Substitutions in a minibinder against a Populus pentatricopeptide repeat-containing protein

The target is a pentatricopeptide repeat-containing protein from Populus.

Target sequence: MCAQNGASNEAIVLFNGMREAGPNPNKVTMIEVLSACSTIGALDLGKWVETHASERGLQHDVYVASELIDMYAKCGSLDDALGVFESMPHKNEVSWNAMISALAFHGQALEVLSLFRRMSKDNGTVQPNDITFIGVLSACVHVGLVDEGRQLFESMKLSFGLVPKVKHILAWLIFVCVQDF

Starting binder sequence: NSAEEAEARALSLLRRAFDAVDEYRQAKRRVRREGRENGESEDDVRAALRALRRRVVATLRYLLREVEAIDANQ

The predicted pose of the binder on its target:
Amino acid sequence: MCAQNGASNEAIVLFNGMREAGPNPNKVTMIEVLSACSTIGALDLGKWVETHASERGLQHDVYVASELIDMYAKCGSLDDALGVFESMPHKNEVSWNAMISALAFHGQALEVLSLFRRMSKDNGTVQPNDITFIGVLSACVHVGLVDEGRQLFESMKLSFGLVPKVKHILAWLIFVCVQDF
Amino acid sequence: NSAEEAEARALSLLRRAFDAVDEYRQAKRRVRREGRENGESEDDVRAALRALRRRVVATLRYLLREVEAIDANQ
Repeated sequence: MCAQNGASNEAIVLFNGMREAGPNPNKVTMIEVLSACSTIGALDLGKWVETHASERGLQHDVYVASELIDMYAKCGSLDDALGVFESMPHKNEVSWNAMISALAFHGQALEVLSLFRRMSKDNGTVQPNDITFIGVLSACVHVGLVDEGRQLFESMKLSFGLVPKVKHILAWLIFVCVQDF
Repeated sequence: NSAEEAEARALSLLRRAFDAVDEYRQAKRRVRREGRENGESEDDVRAALRALRRRVVATLRYLLREVEAIDANQ
């Protein structure tokens, strides 16, 4: 984590230097800075990046918006994350998974299930994937909806043709239990 | 074949993991209910709950090692 934090500070310094020198940050740079903001909790810089993205017409780019969702969630502003998500005119699996992960990170299991149902009803546009189910299953186990999580896990194969990675699900179950009470 | 057997084994281990978590949650509810009914100290109830947590975590770690062993043989 220390090496990632060092890289995060370097990305922020580079972004500020580019801003002061006059070049427009591109989409990849914005995503890198937002990732750094989520790591160090730099909410104000993240909000500035959102404003800059809006000025460049990138506020609804699926990858920029999805990184904003993740940044706001990890900085503790779930309301801002939801605001970004709901304002997007077009959502793909990346944006749905980012919001599901944000809700799961904050322990909002009923909201995760509601969002999953919305995603599933948007047929022909976006399909849940293994990342989606890891987030939903984790949320179910965290709040004690284990039977519902097991049933959802079985439906992955029957309804969506997915095979989740068993070791990742087990690692999540350990994590949830270790942090209990 | 060997790949199908490995997948079936891994899924069986995952089913066991979910069952263990369900049993853990049921056991927690019983410990809390009985602690209230019997007037047990808060410290005694917490100790019992921590023991249940240690058991389920140990079970899950064992199951994870079994899954990792399946992957190592692939």

All structures and changes in binding described here are computational predictions, and none has been confirmed by experiment.

1. The first variant carries D22->F. In the starting design, which serves as the parent, D22 on the binder's first helix packs against target V146 and lies near the like charge of target D147. The substitution is predicted to render the binder neither more nor less potent at binding the target. F22 makes no lasting contact, so any relief from charge repulsion may be offset by the lost packing. The parent is retained.

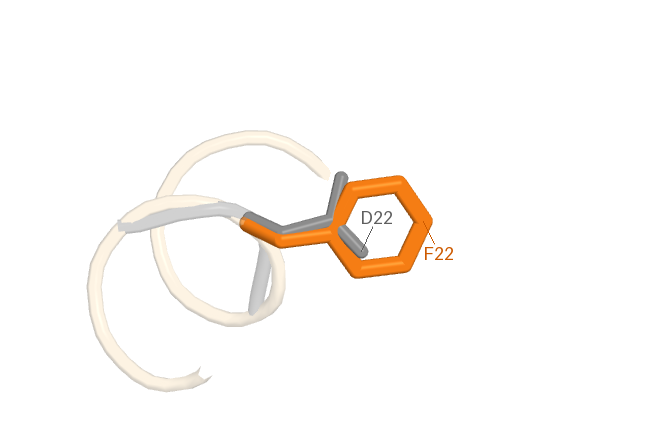
D22->F, with the old binder laid onto the new pose and no target residue near enough to draw; close-ups show old side chains in gray, new ones in orange and target residues in blue. Each close-up shows one of several predicted models, with close polar atoms joined by dashes; only those that persist from model to model count as bonds in the text.

2. K28->H and D71->N are introduced together. Binder K28, on the first helix, forms a salt bridge with target D180 and packs against F181, while binder D71, on the second, pairs with target K167. The predicted result: a worse binder. The variant cannot be placed reliably on the target and is dropped. Asparagine is neutral and histidine largely so, which probably removes charge pairing at both ends of the interface, although the cost cannot be divided between the substitutions.

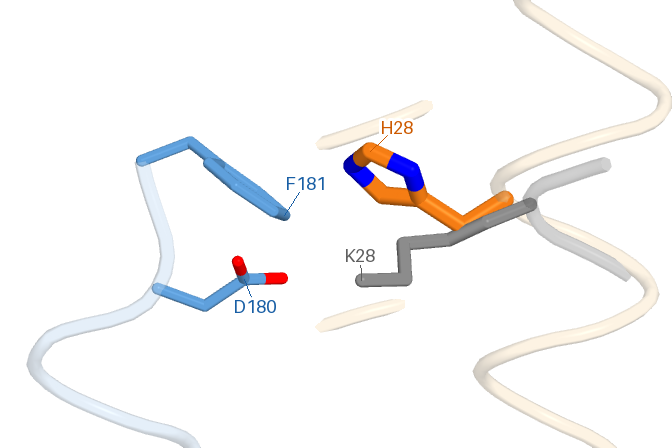
The K28->H site with target D180 and F181.

3. L49->I alters a second-helix residue that packs against F181, the last residue of the target chain shown. When introduced into this binder, it is predicted to impair binding. The new pose is uncertain, so contacts offer no explanation. Isoleucine branches closer to the backbone than leucine and may suit the helix or the aromatic ring less well. L49 stays.

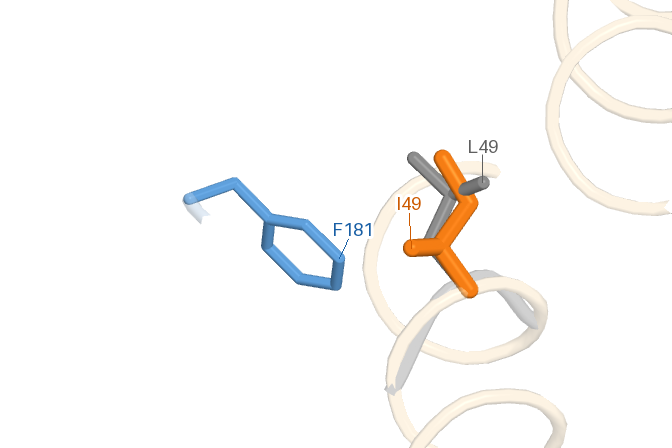
L49->I beside target F181, with the variant laid onto the parent's pose.

4. V21->G removes a first-helix side chain that only grazes target V141, V146 and C177. In this model, the substitution appears to leave the binder worse at binding the target. No dependable pose emerges. Because the original contacts are so light, a plausible cause is that flexible glycine loosens the helix or leaves a cavity. The variant is set aside.

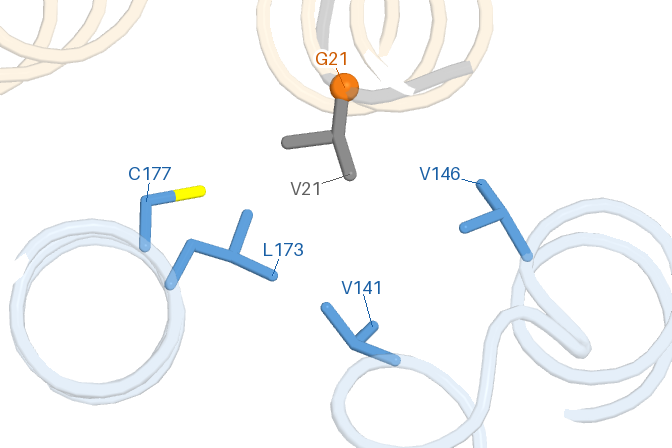
V21->G near target V141, V146, L173 and C177, with the variant laid onto the parent's pose.

5. D19->S replaces a first-helix aspartate that forms a salt bridge with target R150. It renders the binder about as potent as the parent in predicted binding. S19 has no persistent partner, and binder R25 also stops packing against target G144. These contacts therefore seem to contribute little. The parent is unchanged.

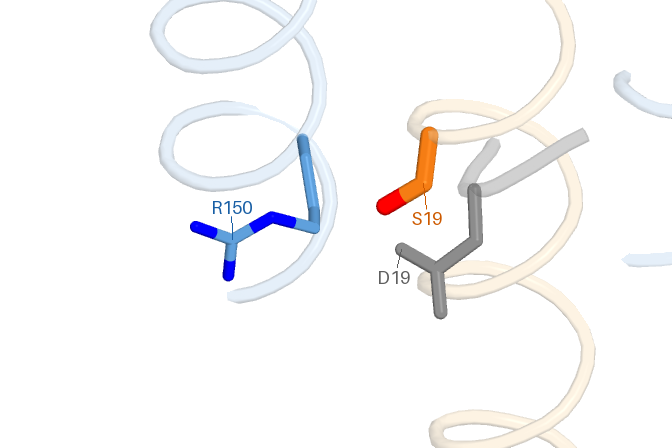
D19->S with target R150.

6. V57->P falls within the second helix, where the valine packs against target C177 and V178. The computed outcome: a worse binder, with no trustworthy pose. Proline cannot donate a backbone hydrogen bond and may distort the helix where it lies against this hydrophobic surface. V57 is kept.

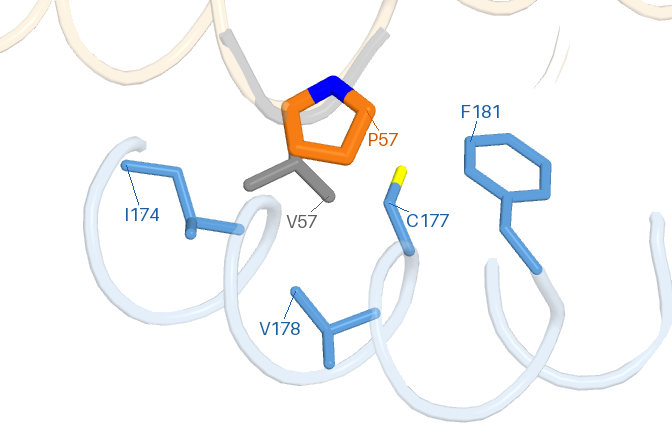
V57->P with target I174, C177, V178 and F181.

7. L60->Y changes a second-helix leucine that sits against target L173, I174 and C177, in the middle of the interface. When introduced into this binder, it is predicted to impair binding severely. The complex is not modelled with confidence. The large ring and its hydroxyl probably fit poorly in a nonpolar space that accommodates leucine, and the variant is discarded.

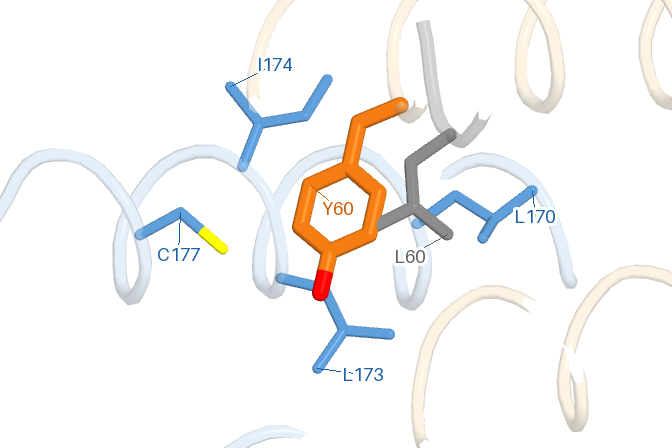
L60->Y among target L170, L173, I174 and C177.

8. L60->N puts a small polar residue in place of the same leucine, opposite target L173, I174 and C177. In this model, it appears to leave the binder worse at binding, though by less than tyrosine does. The pose is again unresolved. An amide would be poorly satisfied among these nonpolar side chains, and the two variants together suggest that both size and hydrophobicity matter here. L60 remains.

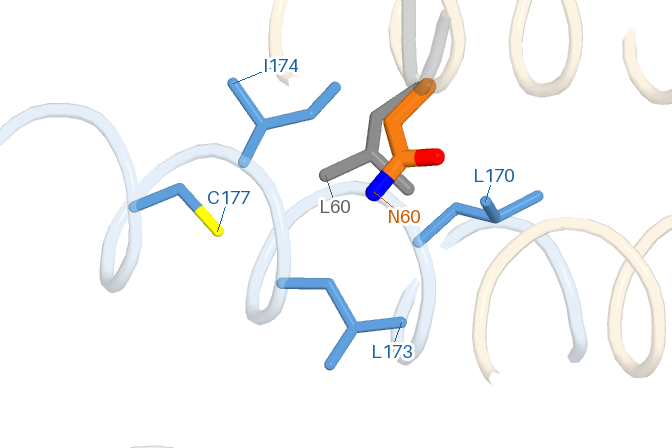
L60->N among target L170, L173, I174 and C177, with the variant laid onto the parent's pose.

9. R53->P replaces a second-helix arginine that packs against target C177, V178 and F181 and hydrogen-bonds to the backbone of D180. The substitution is predicted to render the binder more potent at binding the target. P53 retains only the F181 contact, and binder R61 gains a hydrogen bond to the backbone of target V141. On the first helix, L14 loses its contact with target F153, A17 with L170, and D19 with R150. Such scattered changes suggest that the binder settles into a different seating, although the contacts alone do not explain the gain. This variant becomes the parent.

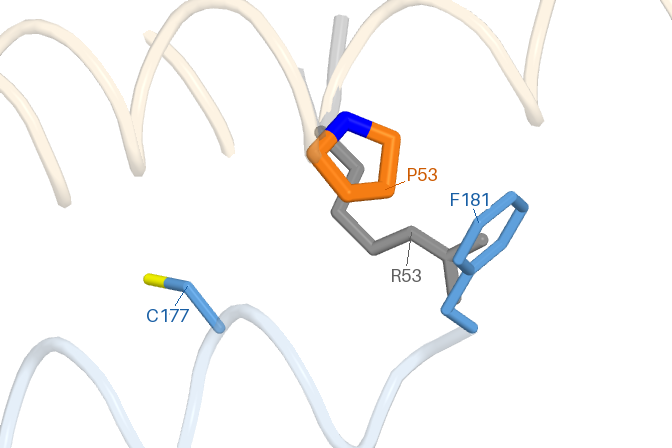
R53->P with target C177 and F181, the old binder being laid onto the new pose.

10. L64->M and E68->A both alter the second helix. In the parent, L64 packs against target K167 and L170, and E68 only brushes S138 and K167. The prediction for the pair: a much worse binder. No reliable pose is obtained. Flexible methionine may pack less firmly, or alanine may remove a useful polar group, but the variant does not separate these possibilities. Neither substitution is kept.

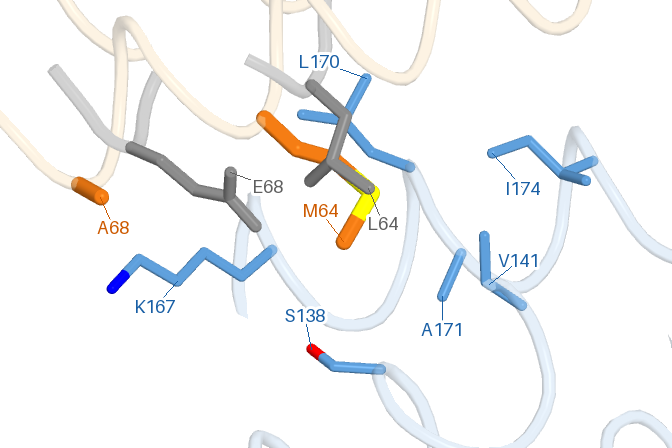
L64->M and E68->A with target S138, V141, K167, L170, A171 and I174.

11. F18->Y adds a hydroxyl to a first-helix ring that packs against target I169 and L173 in the parent. When introduced into this binder, it improves predicted binding. Y18 stays against L173, leaves I169 and shows no new hydrogen bond to the target, so the contacts do not account for the result. The more polar ring may suit a partly exposed position. The substitution is carried forward alongside P53.

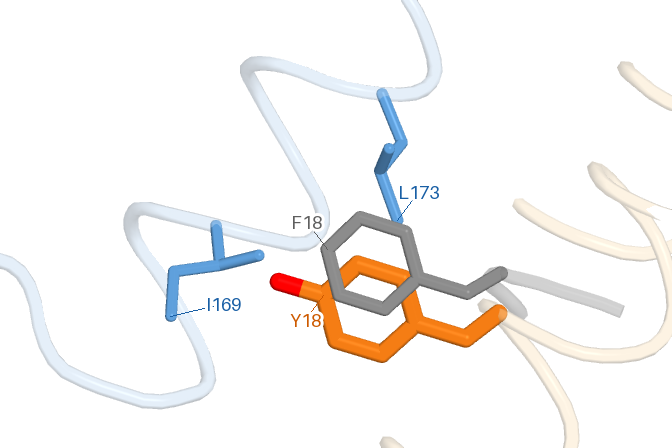
F18->Y with target I169 and L173.

12. A10->R and L64->F are made together. Binder A10, on the first helix, packs against target V166, and L64, on the second, against K167 and L170. In this model, the pair appears to leave the binder better at binding the target. R10 still rests on V166, while F64 keeps the leucine's partners and also reaches S138, V141, A171 and I174. Binder L14 gains contact with target L170, E68 gains a hydrogen bond to H142, and V67 loses V166. The ring plausibly fills more of the space between two target helices, but neither substitution is tested alone, so the gain belongs to the pair. Both enter the parent.

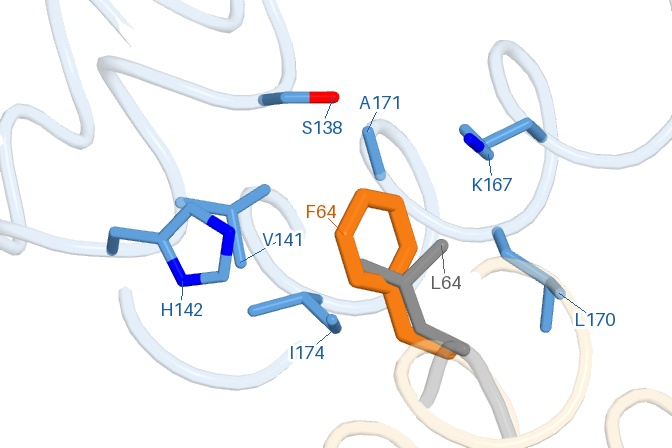
The L64->F site with target S138, V141, H142, K167, L170, A171 and I174.

13. F64->Y modifies the ring that now lies among target S138, V141, K167, L170, A171 and I174. It renders the binder neither more nor less potent in the prediction. Y64 keeps the same partners, and binder E68 additionally packs against target K167. The site seems to accept either ring without profiting from the hydroxyl. F64 is retained.

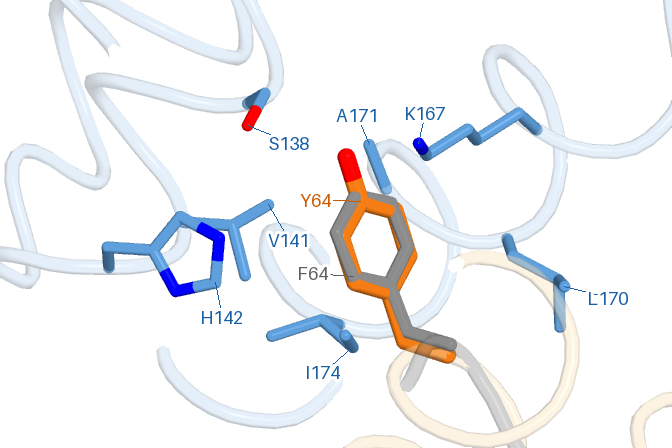
F64->Y with target S138, V141, H142, K167, L170, A171 and I174.

14. E68->K reverses the charge of the second-helix residue that hydrogen-bonds to target H142. The modelled result: a worse binder. The hydrogen bond disappears and K68 makes only glancing contact with target K167, while binder V67 regains V166 and R61 loses its packing on I174. Replacing a hydrogen-bond acceptor with a positive charge beside a target lysine is the likely cause. E68 stays.

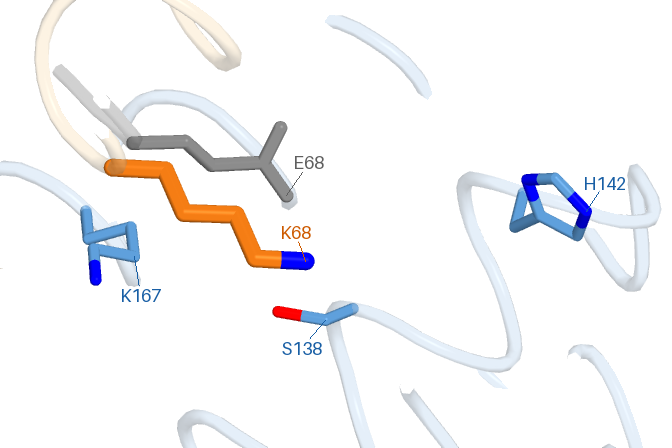
E68->K with target S138, H142 and K167.

15. R61->Y replaces a second-helix arginine that hydrogen-bonds to the backbone of target V141 and packs against I174. When introduced into this binder, it has essentially no effect on predicted binding. Y61 preserves both interactions and adds packing against V141, which suggests that reach and hydrogen bonding matter more here than charge. The parent is kept.

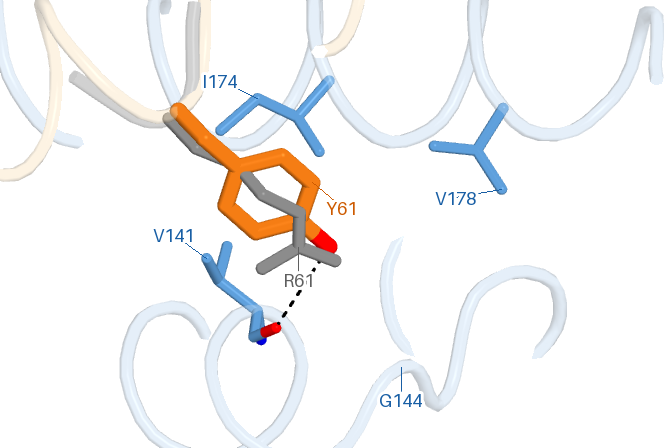
R61->Y with target V141, G144, I174 and V178.

The best design overall is variant 12, which carries A10->R, F18->Y, R53->P and L64->F. It is predicted to bind far better than the starting design, and its interface is modelled with confidence.

Final binder sequence: NSAEEAEARRLSLLRRAYDAVDEYRQAKRRVRREGRENGESEDDVRAALRALPRRVVATLRYLFREVEAIDANQ

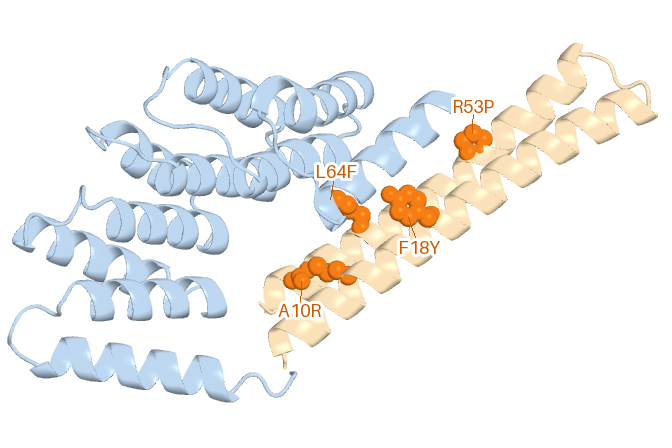
The final complex, with the target in pale blue, the binder in pale orange and side chains that differ from the start as orange spheres.

The predictions favor a binder that covers the largely hydrophobic helical surface from target V166 to V178. On the binder's second helix, V56, V57, L60, F64 and V67 supply this packing. Leucine is preferred at position 60 over tyrosine or asparagine, whereas position 64 accommodates phenylalanine or tyrosine reaching toward target S138 and V141. On the first helix, R10, L14, Y18 and Y24 complete the cover, with tyrosine favored over phenylalanine at 18.

Around this core, the models favor glutamate at binder position 68 facing target H142, and arginine or tyrosine at 61 bonding to the V141 backbone. They also favor keeping the salt bridges from binder K28 to target D180 and from binder D71 to target K167, although these are tested only together. Binder positions 19 and 22 appear to matter little. Proline is favored at 53, beside the target's terminal loop, but disfavored one turn later at 57. Other changes to avoid are glycine at 21, isoleucine at 49, lysine at 68, and methionine at 64 combined with alanine at 68.